The target is the secretion system C-terminal sorting domain-containing protein from Marinilabiliaceae bacterium.

Target sequence: MPASDVSLTANFDILTSLNDKEATIIQVWPNPFEAEILISGGTDIKQVTLVTLLGETIFKTDYSVSNIQTSHLSPGVYILKIEDNDGRISSYTLIKK

Starting minibinder: HPPSREMAERLVAQRDDDVEAYEEQKEKLEKLDGDERERALALLEDAGEEMESQYENYKRMLQ

Predicted structure:
């Protein structure tokens, strides 16, 4: 398996990246953020929620969005939660500057 | 949609300001007490690590 070992190792690295939580490849940027939070990738997003560190809901939708307007928010730490239709929740800790 | 090249250049150029923003939040959170302080600082540290990872990715994109 010499050639298979090298090829399998490369394929394993690719599959490991794809098999993590990135199977739908959701990207949230920039961090820190100022005027907006951008959300790309992912399908079948059921809900997007932005909360303060203390749990106060700032923004919540029951559909997919690609952009959240945030210029009105105070500097601080925020948590963005993205729930898919299977009920899986991804959390992203972001800094507003 | 990944960031454009122009956006990536802007984000890399903002690193010093972003580090300052991180440090300001750290100072505020260090004034909390007990388990709340530890939890908040751990979350902030996660955000800071992700922040630095983004700069490395953007720098590679710009090469």
């Amino acid at each position: 398996m010499p050639a298979s070992d090298v090829s399998l190792t490369a394929n394993f690295d690719i599959l490991t990246s794809l098999n993590d939580k990135e199977a739908t490849i959701i990207q949230v940027w920039p961090n820190p953020f100022e005027a907006e939070i951008l959300i790309s990738g992912g399908t079948d997003i059921k809900q997007v929620t932005l909360v303060t560190l203390l749990g106060e809901t700032i923004f919540k939708t029951d559909y997919s969005v690609s952009n959240i307007q945030t210029s009105h928010l105070s500097p601080g730490v925020y948590i963005l939660k993205i729930e898919d239709n299977d009920g899986r929740i991804s959390s992203y800790t972001l800094i507003k500057k | 949609h990944p960031p454009s090249r122009e956006m990536a250049e802007r984000l890399v150029a903002q690193r010093d300001d972003d580090v300052e923003a991180y440090e300001e939040q750290k100072e505020k959170l260090e004034k909390l007490d007990g388990d709340e302080r530890e939890r908040a600082l751990a979350l902030l540290e996660d955000a800071g690590e992700e922040m630095e990872s983004q700069y490395e990715n953007y720098k590679r994109m710009l090469q």

All structures and binding outcomes here are computed predictions, not measurements.

## Leu11Thr/Glu50Ile

Binder Leu11, in helix 1, rests on target Pro30, while Glu50, in helix 2, grazes target Asn31. Of the starting design and this variant, the better predicted binder is by far the starting design, which stays the baseline. Thr11 has no steady contact, and Ile50 only brushes target Asn31 and Thr93. Threonine is probably too short and polar to cover the proline ring, though either swap could be responsible.

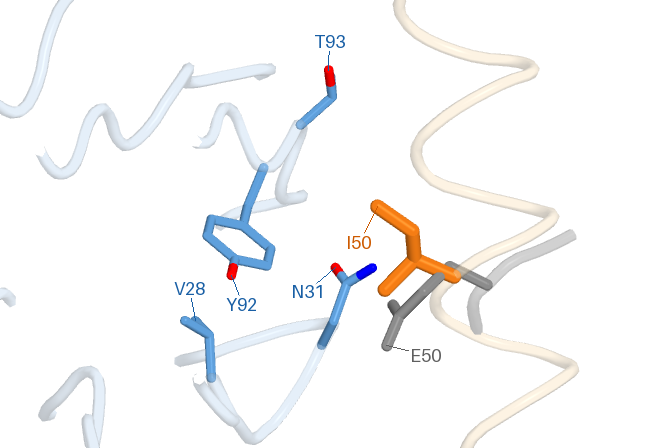
Glu50Ile, with the old side chain gray, the new one orange, and target residues including Asn31 and Thr93 blue. The close-ups each come from a single predicted structure, whose polar contacts are dashed; some don't hold up in repeat predictions, and the text doesn't count them.

## Asp18Lys/Leu29Met

In helix 1, Asp18 lies against target Pro32 and forms a salt bridge with target Lys97, and Leu29 touches target Leu53. Relative to the baseline, these swaps make the predicted interaction much weaker. The variant has no reliable bound arrangement. Replacing an acid with a lysine opposite another lysine plausibly turns attraction into repulsion.

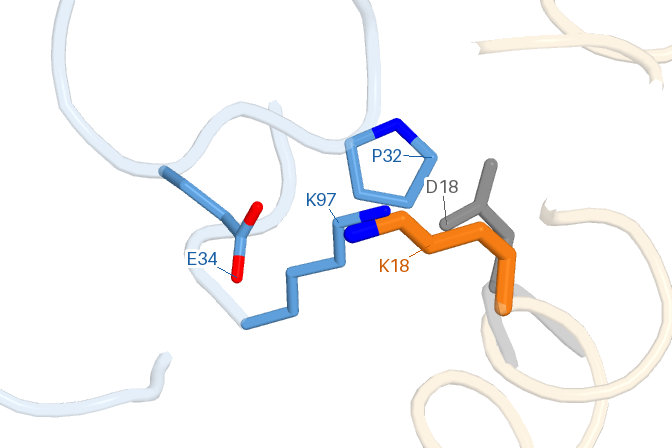
Asp18Lys laid onto the baseline pose, near target Pro32, Glu34 and Lys97.

## Asp18Met/Met51Ser

The salt-bridging Asp18 and helix 2's Met51 both contact target Pro32. Swapping them makes the design a far poorer predicted binder than the baseline. It cannot be placed with confidence, perhaps because methionine offers target Lys97 no charge and serine offers the proline little nonpolar surface.

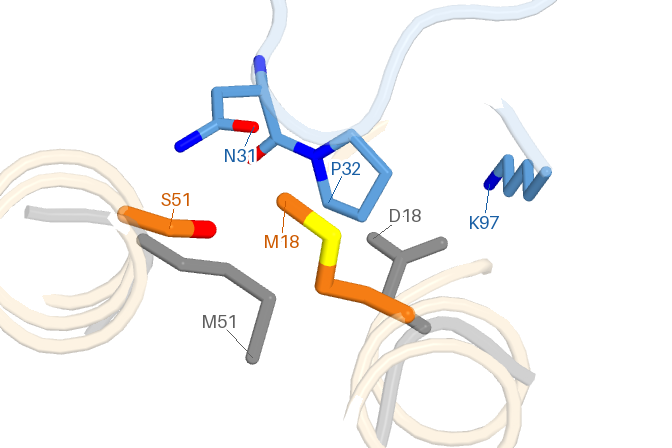
Asp18Met/Met51Ser laid onto the baseline pose, near target Asn31, Pro32 and Lys97.

## His1Ser/Glu50Gln

His1, in the binder's opening loop, brushes target Trp29 and Ser40, and Glu50 just reaches target Asn31. In the model, the pair appears to leave the binder better at binding, so this becomes the baseline. Ser1 makes a backbone hydrogen bond to target Ser40, and Gln50 lightly touches target Asn31, Tyr92 and Thr93. The new bond may help, as may a neutral amide, which is cheaper to bury than a carboxylate.

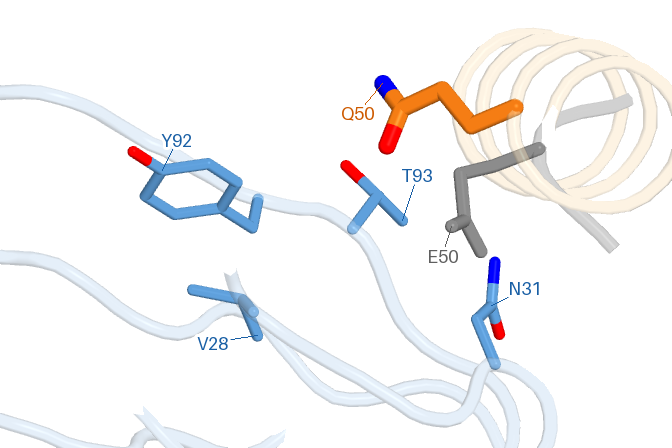
Glu50Gln beside target Asn31, Tyr92 and Thr93.

## Met51Tyr/Ser53Trp

In helix 2, Met51 sits against target Asn31 and Pro32, while Ser53 has no regular partner. These swaps likely make a much looser binder than the baseline, by the prediction. Tyr51 still meets target Pro32, but the binder shifts. Its Ala21 reaches target Lys97, its Ala47 leaves target Ile95, and both Ala47 and Gln54 lose hydrogen bonds to target Asn31. The added bulk may push helix 2 out of place.

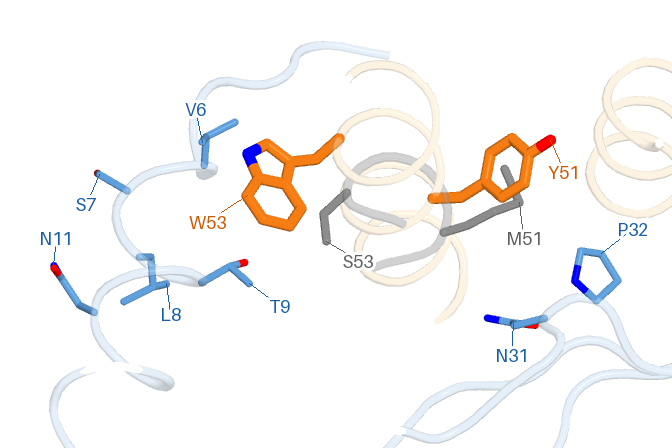
Met51Tyr/Ser53Trp with target residues including Thr9, Asn11, Asn31 and Pro32.

## Arg15Phe/Gln25His/Glu52Val/Ser53Trp

Of these binder residues, only Gln25 in helix 1 has a steady contact, with target Gly76. Introduced into the baseline, the swaps produce a large predicted loss in binding. Yet His25 touches target Pro75, Gly76 and Ile95 and hydrogen-bonds to the Lys96 backbone. Trp53 reaches target Asn11 and Leu15, and helix 2 gains hydrogen bonds. The contacts do not explain this loss.

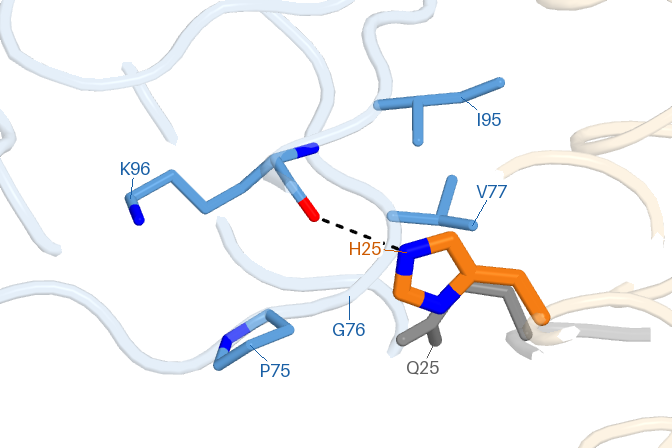
Gln25His beside target Pro75, Gly76, Ile95 and Lys96.

## Gln25Asp/Ala47Leu

Gln25 rests on target Gly76. Ala47, in helix 2, nestles against target Thr93 and Ile95 and makes a backbone hydrogen bond to target Asn31. Between baseline and variant, the baseline is predicted to bind far better. No trustworthy complex emerges. Leucine may overfill a space suited to alanine, and aspartate may put charge against a mostly nonpolar patch.

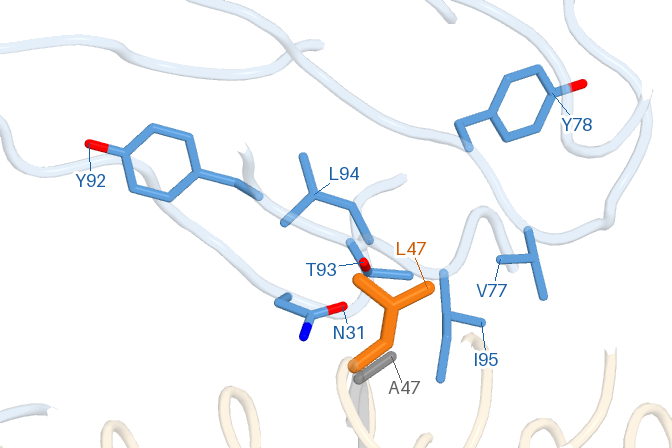
Ala47Leu laid onto the baseline pose, near target Asn31, Thr93 and Ile95.

## Pro3Leu/Asp18Thr/Ala40Val/Glu52His

Pro3 lies on target Trp29, Asp18 pairs with target Lys97, Ala40 touches target Leu53, and Glu52 has no steady contact. The computed interaction becomes much weaker than the baseline's. The binder's placement is uncertain. Losing the salt bridge is a plausible cause, in line with the earlier Asp18 swaps, but none of them came alone.

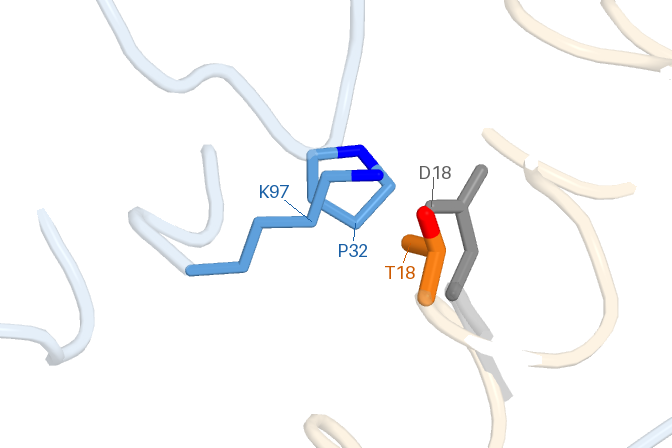
Asp18Thr laid onto the baseline pose, near target Pro32 and Lys97.

## Leu29Tyr/Glu52Asp

Leu29 contacts target Leu53, while Glu52 stays out of the interface. These swaps make the design a better predicted binder, and both are carried forward. Tyr29 keeps target Leu53, adds target Val77 and hydrogen-bonds to that valine's backbone, while Asp52 remains unengaged. Elsewhere, binder Ala21 meets target Lys97, Leu44 meets target Val77, and Lys28 bonds to the target's Pro75 backbone. A ring tipped with a hydroxyl seems suited to a nonpolar patch with accessible backbone, although the swaps are not tested separately.

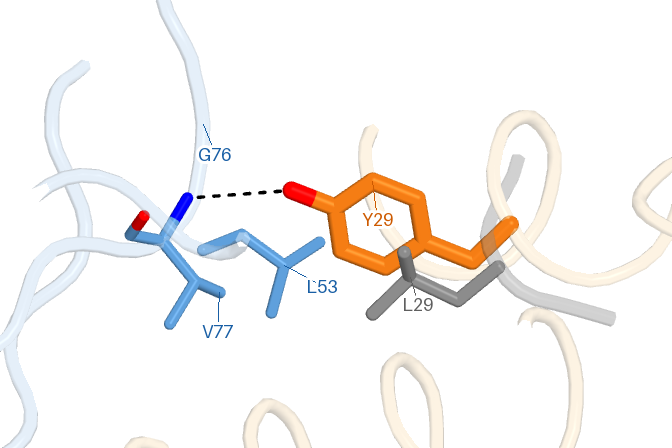
Leu29Tyr beside target Leu53, Gly76 and Val77.

## Gln25Met/Gly48Asp

Gln25 touches target Gly76, and Gly48, in helix 2, has no lasting contact. In the model, the pair appears to leave the binder worse at binding. Met25 adds target Pro75, but binder Lys28 and Arg39 lose hydrogen bonds to the target backbone, and Ala47 loses target Leu94. A charged side chain next to Ala47 may disturb its close fit.

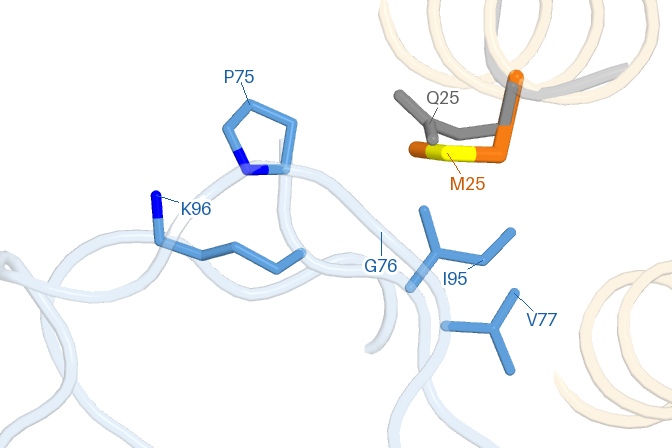
Gln25Met beside target Pro75, Gly76 and Ile95.

## Met51Gln/Ser53Met

Met51 covers target Asn31 and Pro32, whereas Ser53 holds nothing steadily. The variant is expected to bind much more loosely than the baseline. Gln51 keeps the same partners, but binder Asp46, Ala47 and Gln54 lose packing against target Thr93, Leu94 and Pro30, respectively. A polar amide is probably a poor substitute for methionine against a proline ring.

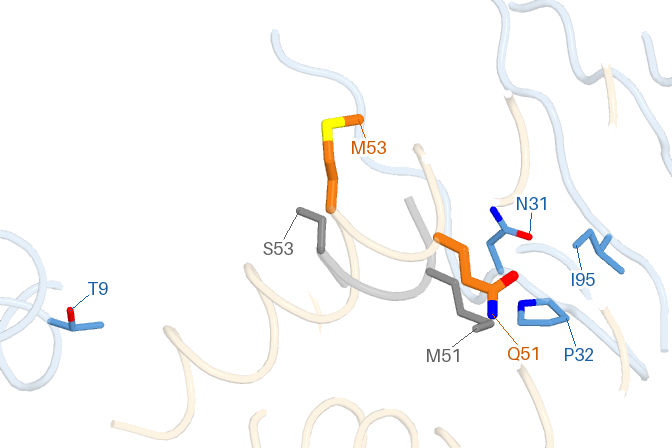
Met51Gln/Ser53Met with target Thr9, Asn31, Pro32 and Ile95.

## Tyr29Phe/Leu44Phe

Tyr29 touches target Leu53 and Val77 and bonds to the valine's backbone. Leu44, in helix 2, spans target Val77 and Ile95. Put into the baseline, these swaps produce a large loss in predicted binding. No dependable binding mode remains. Phe29 lacks the hydrogen-bonding hydroxyl and Phe44 may crowd the interface, so either could matter.

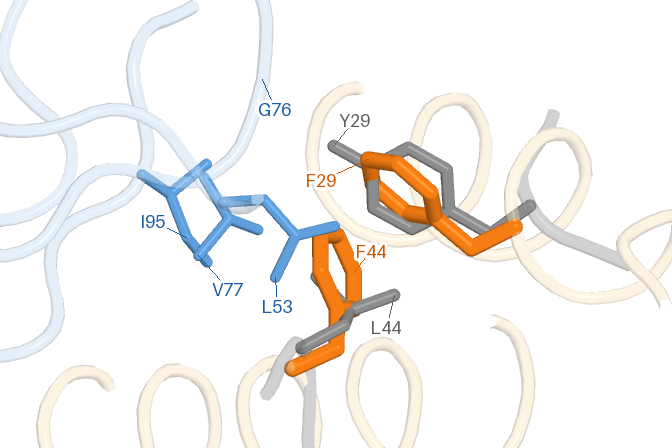
Tyr29Phe/Leu44Phe with target Leu53, Val77 and Ile95.

## Pro3Ser/Glu36Asn

Pro3 sits on target Trp29, and Glu36, in helix 2, skims target Leu54. Of the two designs, the better predicted binder is the baseline. Neither new residue holds a contact. Proline stacks well on aromatic rings and stiffens loops, and serine likely gives up both benefits.

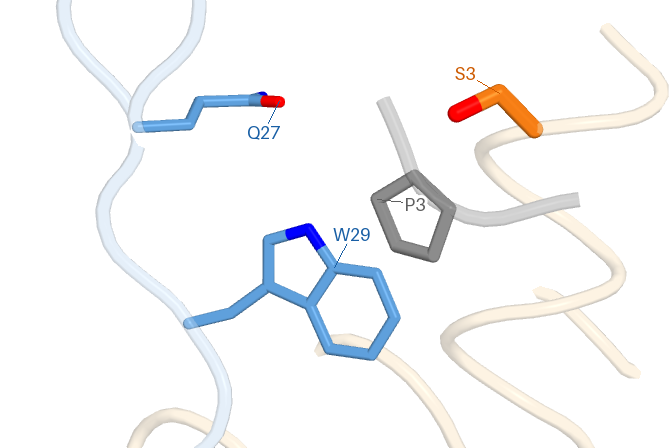
Pro3Ser beside target Gln27 and Trp29.

## Met7Gln/Leu11Met/Gln25Leu/Tyr58Phe

Binder Met7, Leu11 and Tyr58 only graze target Trp29, with Leu11 also brushing target Pro30. Gln25 rests on target Gly76. Together the swaps make the predicted interaction stronger, giving a new baseline. Gln7 and Phe58 now settle against target Trp29, Met11 against target Pro30, and Leu25 against target Gly76 and Ile95. Binder Lys28 loses its hydrogen bond, and Gln54 its contact with target Pro30. Closer packing probably outweighs those losses, but no single swap can take the credit.

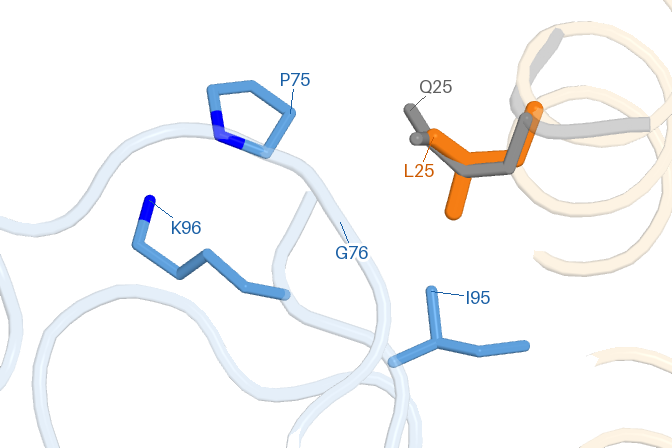
Gln25Leu beside target Pro75, Gly76 and Ile95.

## Ser1Phe/Pro3Glu/Leu25Ala/Lys28Thr

Pro3 contacts target Gln27 and Trp29, and Leu25 contacts target Gly76 and Ile95. Ser1 and Lys28 just reach target Ser40 and Pro75, respectively. These swaps make a far poorer predicted binder than the baseline. Phe1 finds target Gln27, and binder Pro2 and Met11 meet target Trp29, but Glu3, Ala25 and Thr28 all lack steady partners. The gains apparently cannot replace the proline and leucine packing.

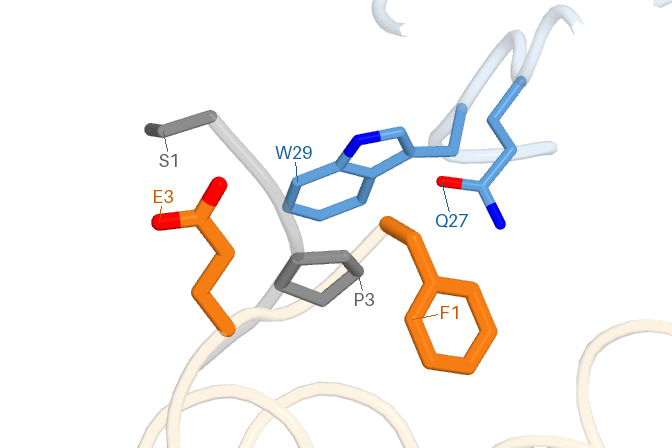
Ser1Phe/Pro3Glu near target Gln27 and Trp29, with the old binder laid onto the new pose.

## Met11Thr/Tyr29Leu

Met11 lies on target Pro30, and Tyr29 engages target Leu53 and Val77. As modelled, the pair appears to leave the binder worse at binding. Both replacements merely brush those partners, and the hydrogen bond to target Val77 is gone. The shorter side chains probably lack the reach.

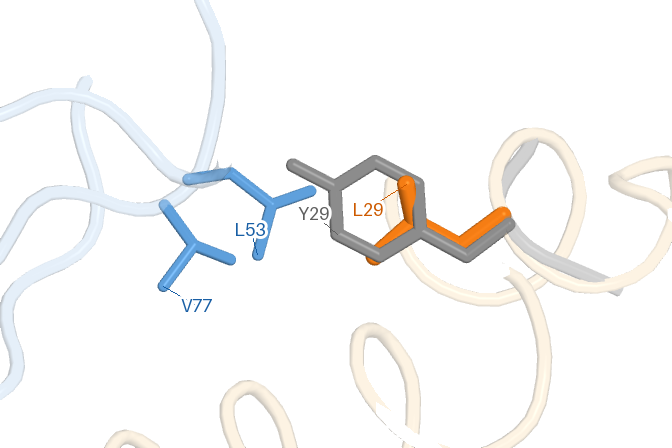
Tyr29Leu near target Leu53 and Val77, with the old binder laid onto the new pose.

## Glu36Leu/Asn57Arg

In helix 2, Glu36 lightly touches target Leu54, and Asn57 has no steady partner. The variant is predicted to be neither appreciably tighter nor looser, so the baseline stays. Leu36 rests against target Leu54, Arg57 grazes target Gln27 and Val28, and binder Gln54 regains target Pro30. These additions may be too peripheral to matter.

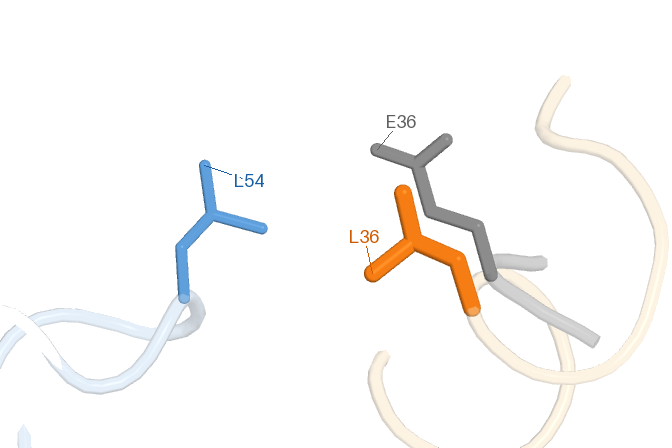
Glu36Leu beside target Leu54.

## Ser1Leu/Tyr22Leu/Tyr29Phe/Gln54Ile

Ser1 skims target Ser40, and Tyr22, in helix 1, leans on target Ile95. Tyr29 and Gln54 hydrogen-bond to the target backbone at Val77 and Asn31, respectively. Introduced into the baseline, the swaps produce a large computed loss in binding. The variant has no convincing docked position. Neither the Phe29 nor the Ile54 side chain can make those bonds, which may loosen both helices.

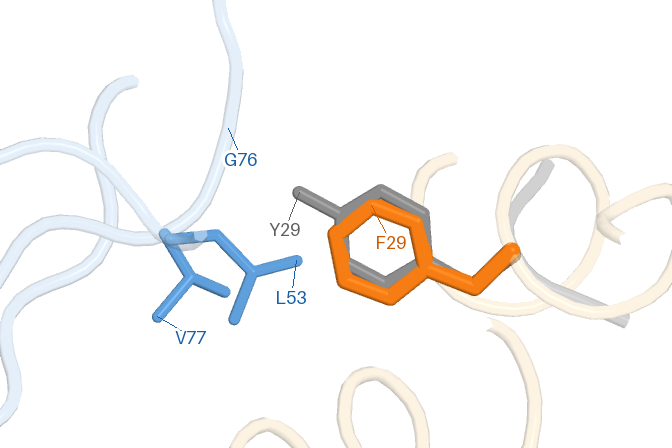
Tyr29Phe with target Leu53, Gly76 and Val77.

## Tyr22Ala/Leu25Met/Tyr29Leu/Gln50Leu

Tyr22 and Leu25 share target Ile95, and Tyr29 holds target Leu53 and Val77. Gln50 lies along target Tyr92 and Thr93, bonding to the latter's backbone. Of baseline and variant, the baseline is by far the better predicted binder. Met25 spreads onto target Pro75 and Val77, but Ala22 and Leu29 scarcely reach the target. Leu50 keeps only target Tyr92, while binder Leu44 loses target Val77 and Asp46 loses target Thr93. Lost packing and hydrogen bonds likely add up.

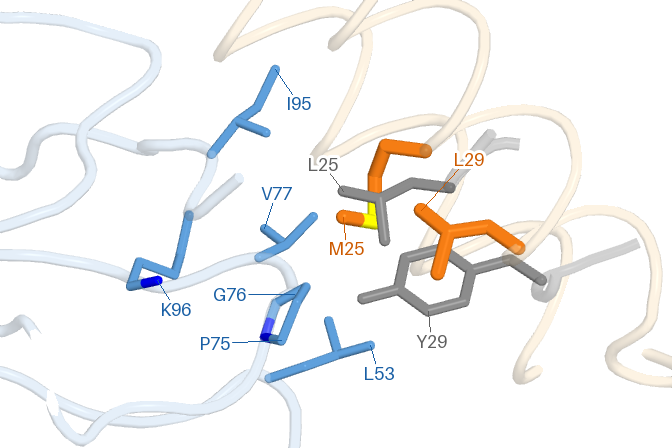
Leu25Met/Tyr29Leu with target Leu53, Pro75, Val77 and Ile95.

## What the target wants

The best design overall carries His1Ser/Met7Gln/Leu11Met/Gln25Leu/Leu29Tyr/Glu50Gln/Glu52Asp/Tyr58Phe. It has a confidently modelled interface and is predicted to bind far better than the start.

Final sequence: SPPSREQAERMVAQRDDDVEAYEELKEKYEKLDGDERERALALLEDAGEQMDSQYENFKRMLQ

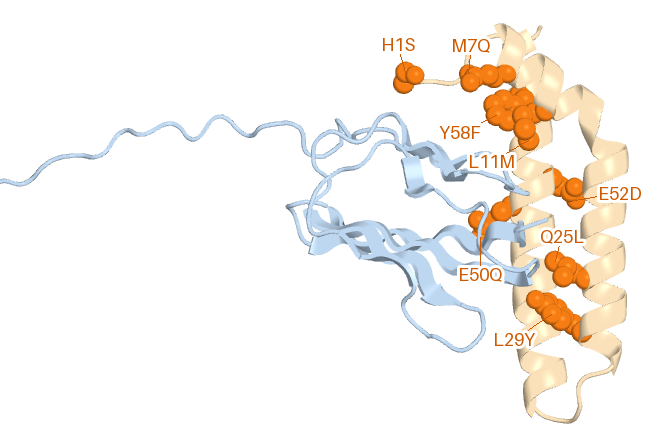
The final complex, with the target pale blue, the binder pale orange, and side chains that differ from the start as orange spheres.

Since every variant combines swaps, preferences at single positions are inferences. The predictions favor covering the target's Trp29 to Pro32 stretch with binder Pro3, Gln7, Met11, Met51 and Phe58. They also favor nonpolar packing on target Leu53, Val77 and Ile95, supplied by binder Tyr22, Leu25, Tyr29, Ala40, Leu43 and Leu44, with a small alanine at 47.

The favored polar groups on the binder have specific partners: an acid at 18 for target Lys97, Asp46 for target Thr93, and Tyr29, Gln50 and Gln54 for the target's backbone. The predictions argue against removing those groups, enlarging binder positions 44 or 47, shortening 11 or 25, replacing Pro3, or putting a polar or bulky aromatic residue at 51. Extra contacts at the rim are not enough by themselves to improve predicted binding.